# Recognition of a Bacillaceae thioredoxin by a nanobody

Target thioredoxin: MSIVHVTTKKELSEHLKTKKMVLLNFWAEWCGPCKMLAGVLNQLSEEFNGKIKIIKVNVEKSPDIAAEFKVMGIPHSRLIIHNKSYEPIVGYVPFEQLKQMIGI

Starting nanobody: QWQLVESGGGLVQAGGSLRLSCTASGFTFRITFMGWYRQTAGNEREWVAFISEGGSTNYADSVKGRFTISRDNAKNTVYLQMNSLKPEDTAVYYCATFQEYDGGYLVLNRYWGQGTPVTVSS

Backbone model:
Amino acid sequence: MSIVHVTTKKELSEHLKTKKMVLLNFWAEWCGPCKMLAGVLNQLSEEFNGKIKIIKVNVEKSPDIAAEFKVMGIPHSRLIIHNKSYEPIVGYVPFEQLKQMIGI
Amino acid sequence: QWQLVESGGGLVQAGGSLRLSCTASGFTFRITFMGWYRQTAGNEREWVAFISEGGSTNYADSVKGRFTISRDNAKNTVYLQMNSLKPEDTAVYYCATFQEYDGGYLVLNRYWGQGTPVTVSS
């Protein structure tokens, strides 16, 4: 499965030791738009299995990780390739738009 | 100026019940979410329950089935009915809201009440 949930900074750093494209997603259980985006992320994971790793961080369980990435609002997503973090994708985006934003 | 005013905290024995309330006033934005966090000494505040303006509810796993959140939109008041209380529920309970923005919520700009202490003795 290419979607993982992390709670600690140690877990996060371990999962970032990949050559795959990483999509880091910040969410909370009370967040309706986050639940809509979760469906998009599941679809992305299934269609591009092996090419992308999705890491999910619950901001209520891991506020220290959210602070490290300067998460101001949720849902918040970041593309990470070779430990370089790209511009955040803030808010819900539909599947085809997300594919285009994370390209190649 | 905005206010969040909590009430209903107190001392109760395990297995007992309390009802918290919180009234919001003076905000410059429409309040679409209200809810509760709680905090024990030396720990960060943890989410307990939220309710949307439309009545959709969500609960932390630790309180599901024991706590019920409700709201009166006309009074901008949220209630937390806490049943089957356990010593682990001992905390200061904070009413919260935050500003909604298009496509999400601003989680770093949460608005907090003063807190109402709840003590559950064994």

The site lay around the target's WCGPC motif, from E29 to K35, and included loops at V59–K61, V71–P75 and G91–Y92. Both chains are numbered sequentially, without an antibody numbering scheme.

Every structure and binding outcome described here was computed, not measured. Each mutant was made from the best design so far, the current lead, and its substitutions were kept only if it improved on that lead.

## The CDR3 loop and its neighbours

With L108->D in CDR3, the binder's predicted hold on the target loosened. Neither this mutant nor the starting design could be placed reliably, so no contacts explained the difference.

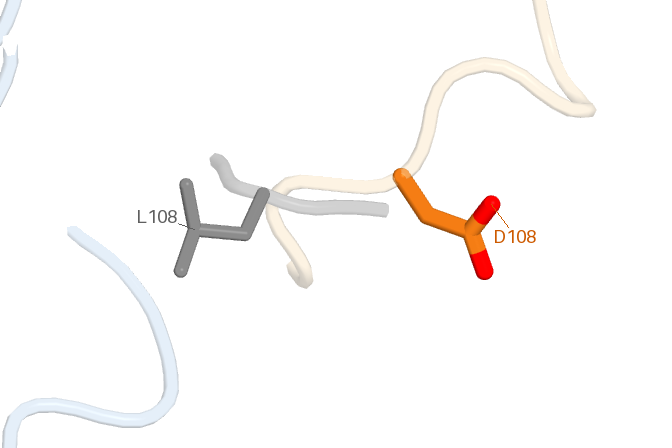
L108->D, with the old side chain gray and the new one orange; target residues, blue in other close-ups, are too distant to appear. These views use one predicted model apiece and draw its polar contacts as dashes; the text follows the consensus of the predictions, so the two can differ.

The V107->L mutant was predicted to engage the target more strongly, and became the current lead. A defined binding mode emerged, although the new CDR3 leucine only grazed target M72 and G73. The longer side chain may have helped the loop settle.

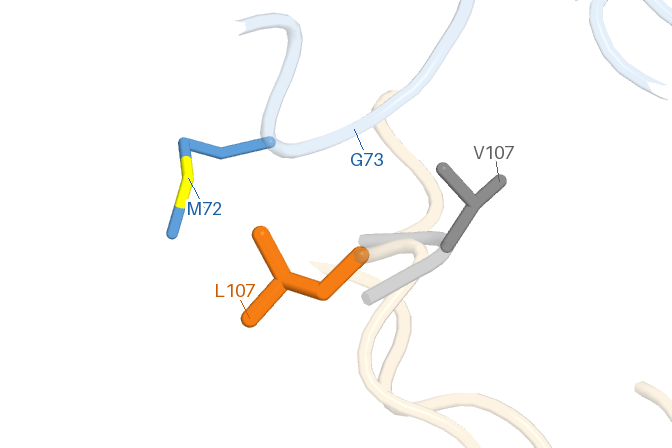
V107->L beside target M72 and G73.

Assessed on this new background, L108->D fell far short of the current lead in predicted binding. Binder L108 had nestled among target W30, V59, M72, G73 and I74, with a backbone hydrogen bond to M72. The mutant had no reliable placement, plausibly because burying a carboxylate in that hydrophobic pocket was costly.

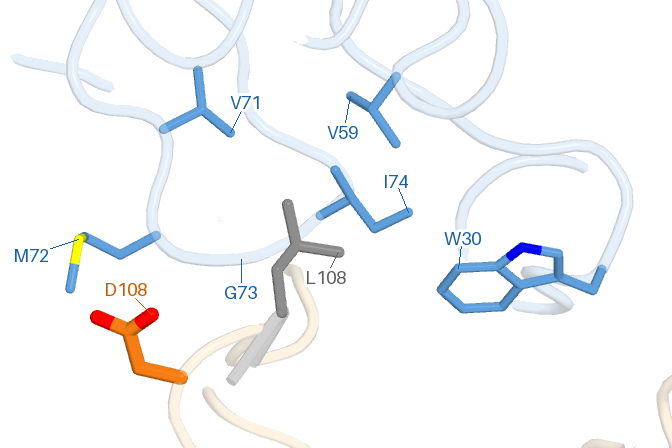
L108->D overlaid on the earlier pose, near target W30, V59, M72 and I74.

Against F33->I/N58->K, the current lead remained by far the better predicted binder. In CDR1, F33 had brushed target W30 and G32; in CDR2, N58 had rested against target E29 and W30 and hydrogen-bonded to K35. The binding mode became uncertain. Repulsion between the new lysine and target K35 was one possibility, but neither substitution was tested alone.

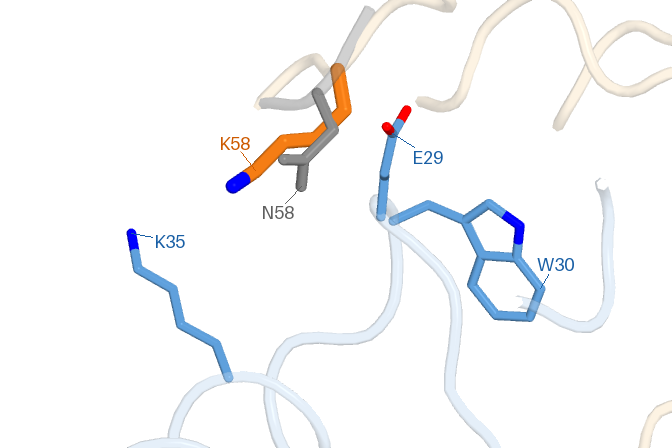
N58->K with target E29, W30 and K35.

In the L107->M mutant, the modelled hold was essentially unchanged, and leucine was kept. Methionine lay more fully against target M72 than leucine had, but the closer contact brought no evident gain.

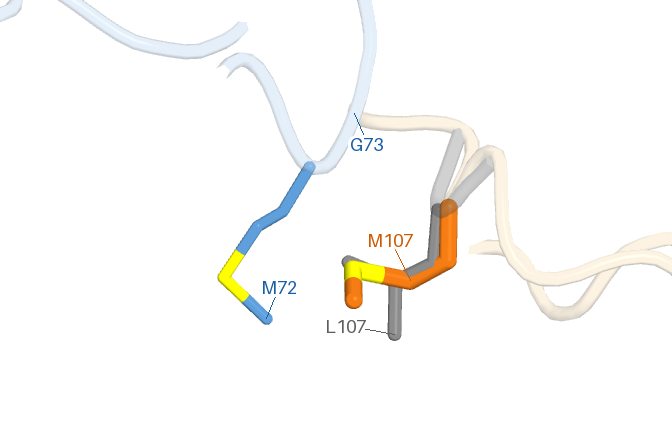
L107->M beside target M72 and G73.

The complex bearing L106->P was predicted to be far looser than that of the current lead. In CDR3, L106 had covered target W30 and C31 and made a backbone hydrogen bond with I74. Proline lacks an amide hydrogen and restricts the backbone, which could explain why no dependable arrangement remained.

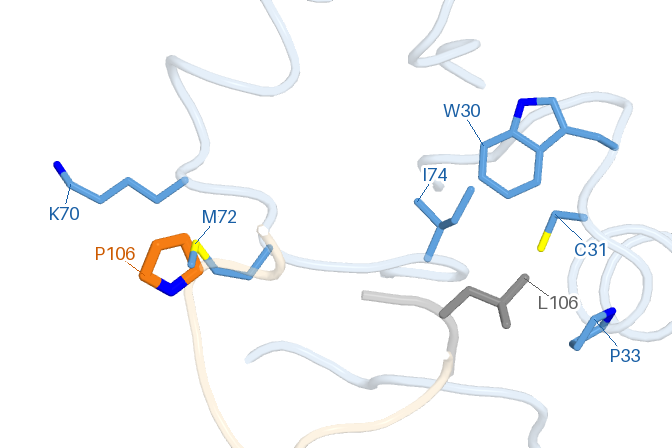
L106->P overlaid on the earlier pose, near target W30, C31 and I74.

With L107->Y/L108->G, the computed hold loosened sharply. A bulky ring replaced the light contact with target M72 and G73, glycine removed the side chain that had filled the hydrophobic pocket, and the binder no longer docked convincingly. The emptied pocket was a plausible cause, though the tyrosine may have contributed.

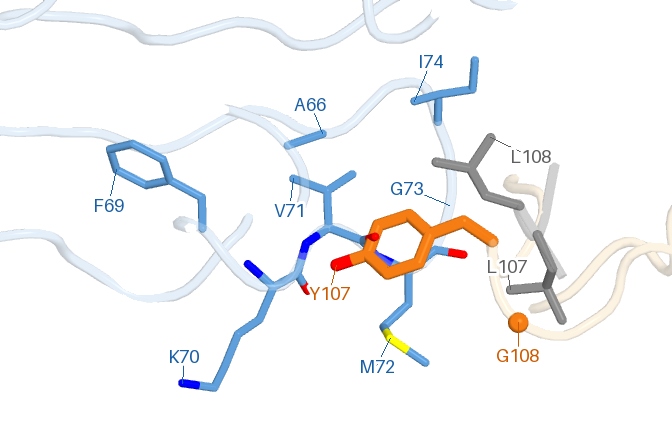
L107->Y/L108->G overlaid on the earlier pose, near target V71, M72, G73 and I74.

The F33->L/N58->S mutant was predicted to engage the target more strongly, and both substitutions were carried forward. Binder L33 now sat against target W30, which phenylalanine had only skimmed. Binder S58 kept its contact with W30 but gave up those with target E29 and K35. A better fit around the indole may have outweighed the lost hydrogen bond, although the gain belonged to the pair.

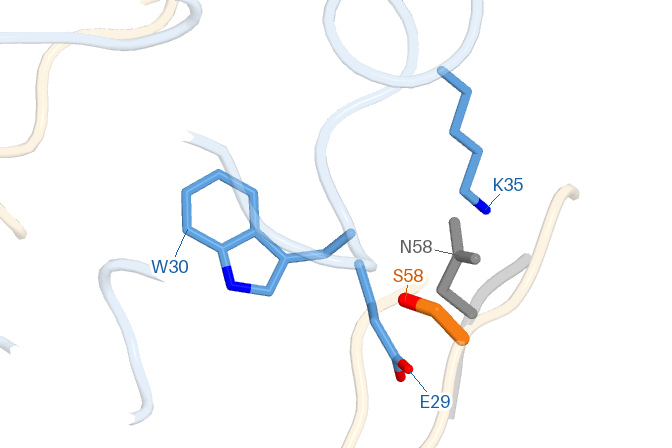
N58->S with target E29, W30 and K35.

## The CDR3 tip and the surroundings of target W30

When modelled, Y105->R greatly underperformed the current lead. This CDR3 tyrosine had lain across target G73, I74, V90 and G91 and hydrogen-bonded to the G73 backbone. Arginine left the binder without a clear position, suggesting that a flexible, charged side chain suited this largely nonpolar surface poorly.

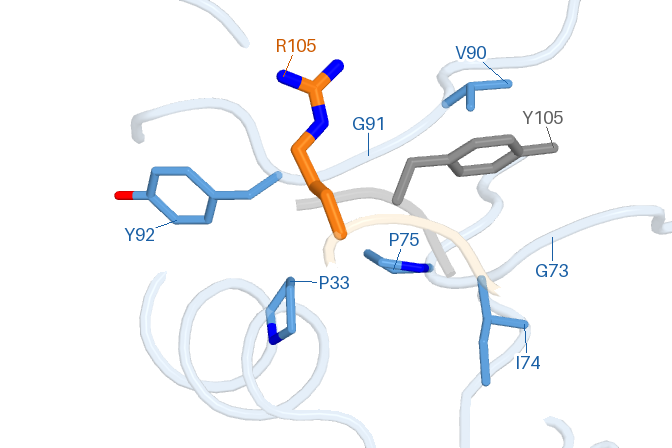
Y105->R among target G73, I74, V90 and G91.

Set against L33->F/L108->N, the current lead was much the better predicted binder. One substitution reversed the CDR1 change beside target W30, and the other put a polar amide where leucine had occupied the pocket. Either could have contributed to the loss of a defined complex.

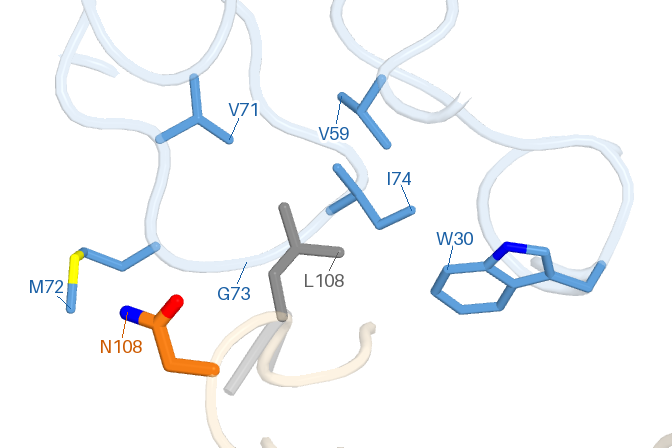
L108->N among target W30, V59, M72 and I74.

In the F50->R mutant, the predicted hold was far weaker. The CDR2 phenylalanine had pressed against target W30, and with arginine no trustworthy placement was found. Arginine can stack on tryptophan, but here it apparently could not replace the nonpolar ring.

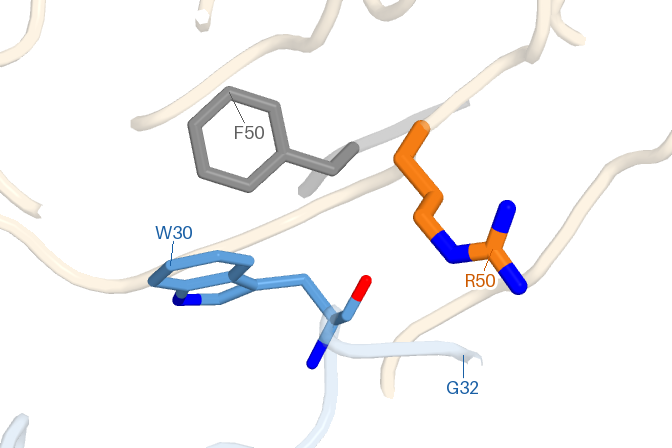
F50->R beside target W30 and G32.

The complex bearing G103->L was predicted to be about as tight as before, so glycine stayed. The backbone hydrogen bond from this CDR3 position to target Y92 persisted, and leucine added no contact, consistent with an interaction made by the main chain.

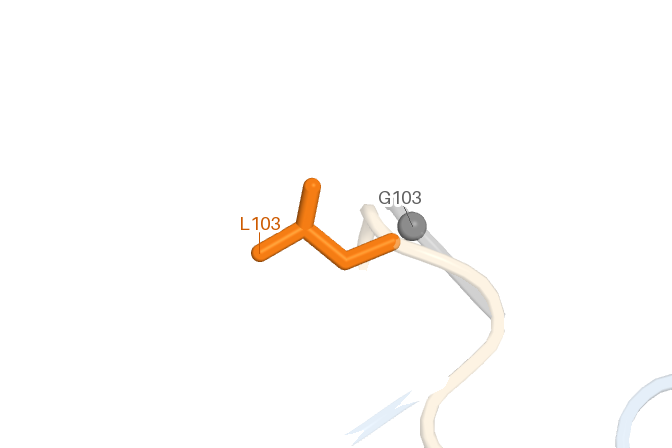
G103->L, with no target residue near enough to be drawn.

With T57->P/L108->D, the predicted hold tightened, and the mutant became the current lead. Position 57 in CDR2 made no lasting target contact before or after. The binder shifted, however, leaving D108 outside the pocket and only grazing target M72. Binder Y105 gave up its G73 contacts and its packing against I74, and instead met target W30 and C31 and formed a backbone hydrogen bond with I74.

CDR3 had apparently slipped by one residue, with Y105 taking the former role of L106, and L107 that of L108. This would have spared the aspartate from burial. Since L108->D alone had been unfavourable on earlier backgrounds, the proline or the intervening substitutions at 33 and 58 may have enabled the shift.

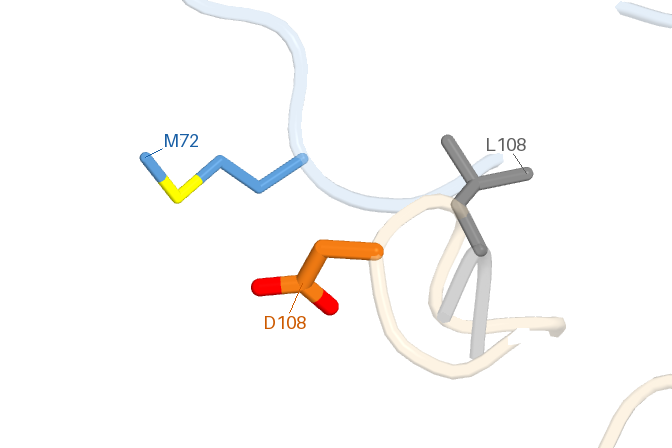
L108->D beside target M72, with the old binder overlaid on the new pose.

## Side chains facing the WCGPC motif and adjacent loops

The Y105->I mutant was predicted to engage the target less strongly than the current lead. Isoleucine retained the contacts with target W30 and C31 and the backbone bond to I74, so the contacts did not explain the decline. A flat ring may simply have covered this surface better.

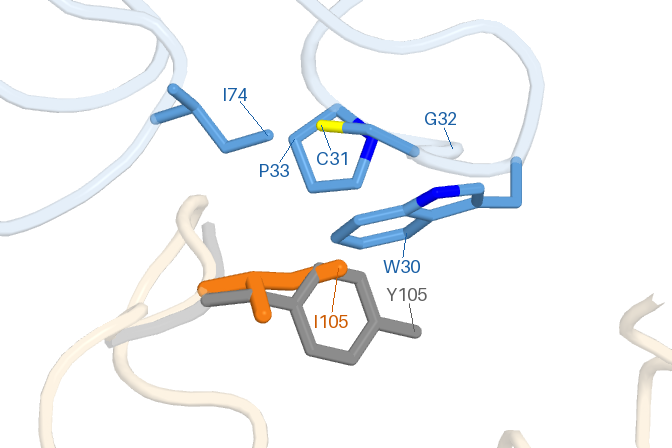
Y105->I with target W30, C31, P33 and I74.

On assessment, F50->Y fell far below the current lead in predicted binding. Phenylalanine had abutted target W30, and adding a single hydroxyl left the binding mode unresolved. The position may have lacked room for that group, or a hydrogen-bonding partner.

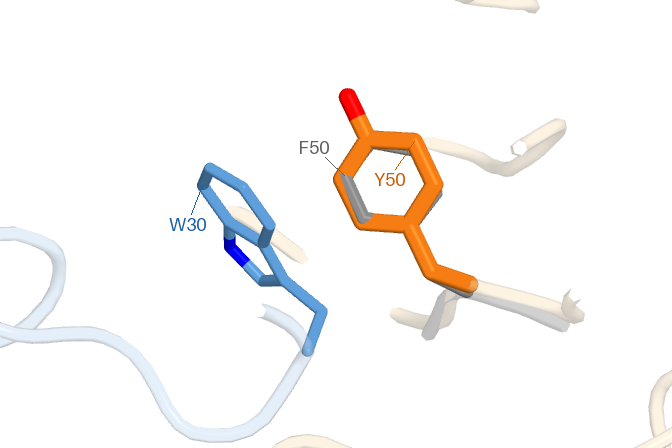
F50->Y beside target W30.

Compared with L106->W/L107->V, the current lead was expected to bind far better. Binder L106 now only skirted target M72 and G73, whereas L107 fitted against W30, M72 and I74 and bonded to the M72 backbone. The mutant found no reliable position; valine may have underfilled the pocket, or tryptophan crowded the loop.

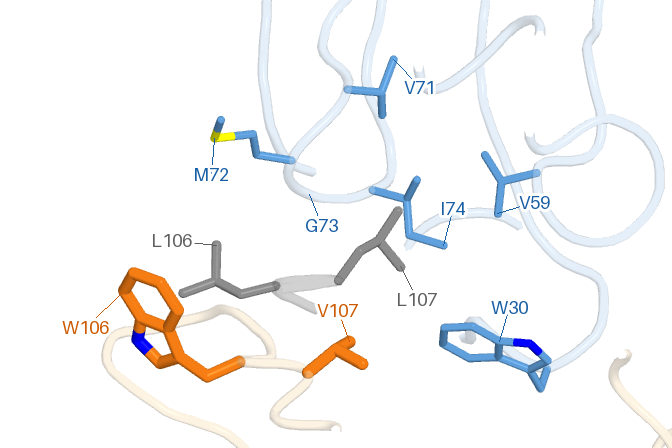
L106->W/L107->V overlaid on the earlier pose, near target W30, V59, M72 and I74.

In the F50->W mutant, the computed hold was far weaker, and the contact with target W30 gave way to an undefined complex. Arginine, tyrosine and tryptophan all reach further than phenylalanine and carry polar groups, so together they suggested a snug, nonpolar space.

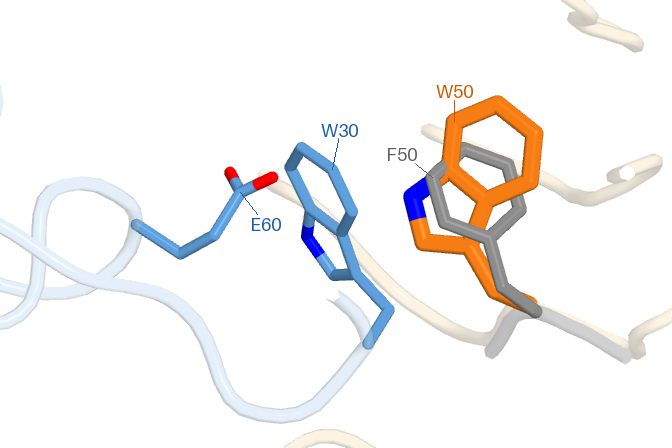
F50->W with target W30 and E60.

The complex bearing S52->D/G104->A was predicted to be looser. Position 52 in CDR2 had no persistent target contact in either form. In CDR3, G104 had lightly touched target P33, I74 and P75; alanine traded P33 for V90 and G91, and binder G103 lost its backbone bond to target Y92. The added methyl may have displaced the turn, though an effect of the aspartate could not be excluded.

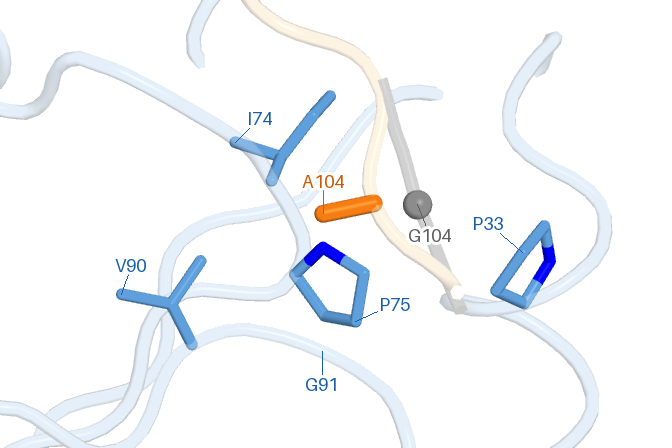
G104->A near target I74, P75, V90 and G91.

With F98->L, the predicted hold tightened, and the substitution was kept. Both residues, near the base of CDR3, lay against target W30, so the contacts gave no clear reason. The smaller leucine perhaps accommodated the indole more comfortably.

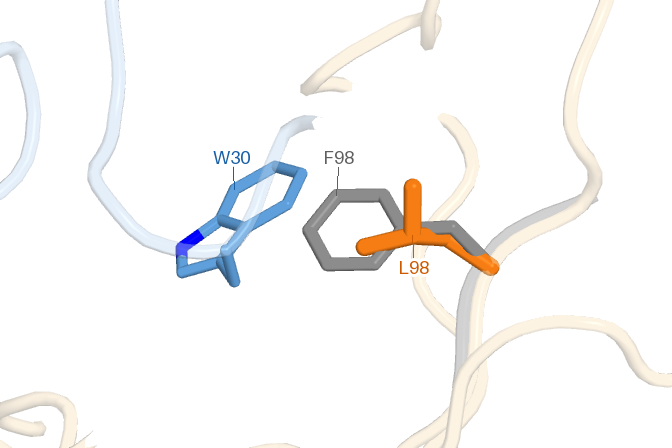
F98->L beside target W30.

## The interface as a whole

The best design carried F33->L/T57->P/N58->S/F98->L/V107->L/L108->D. It had a confidently modelled interface and was predicted to bind far better than the starting nanobody.

Final sequence: QWQLVESGGGLVQAGGSLRLSCTASGFTFRITLMGWYRQTAGNEREWVAFISEGGSPSYADSVKGRFTISRDNAKNTVYLQMNSLKPEDTAVYYCATLQEYDGGYLLDNRYWGQGTPVTVSS

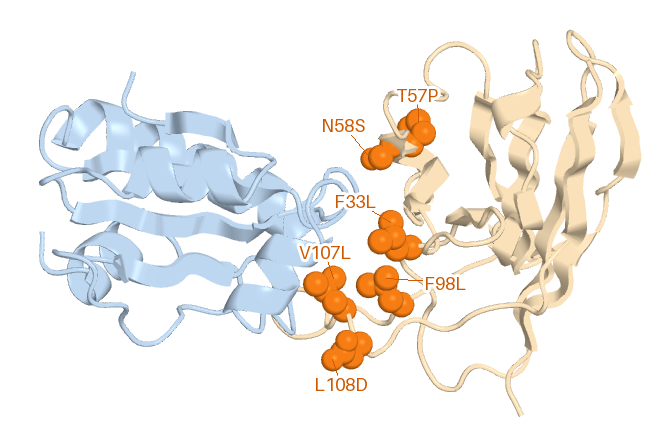
The final complex, with the target pale blue, the binder pale orange and the side chains that differ from the start as orange spheres.

The predictions favoured a binder that enclosed target W30 in closely fitted, mostly nonpolar side chains: leucines at 33 and 98, phenylalanine at 50 and framework W47, with a small serine at 58. In CDR3 they favoured tyrosine at 105 over target W30, C31 and P33, and leucine at 107 in the pocket formed by target W30, V59, M72 and I74. Backbone hydrogen bonds joined binder G103, Y105 and L107 to target Y92, I74 and M72, respectively.

Polar contacts lined the rim, although their importance went untested. Binder Y37 hydrogen-bonded to target E60, while binder R110, K64 and D61 formed salt bridges with target E60, E29 and K61.

The predictions disfavoured larger or more polar residues at binder position 50, arginine or isoleucine at 105, proline where CDR3 paired with target I74, and charge in the hydrophobic pocket. Aspartate at 108 was favoured only in a design where another leucine filled that pocket, so the preferred side chain depended on how the loop lay against the target.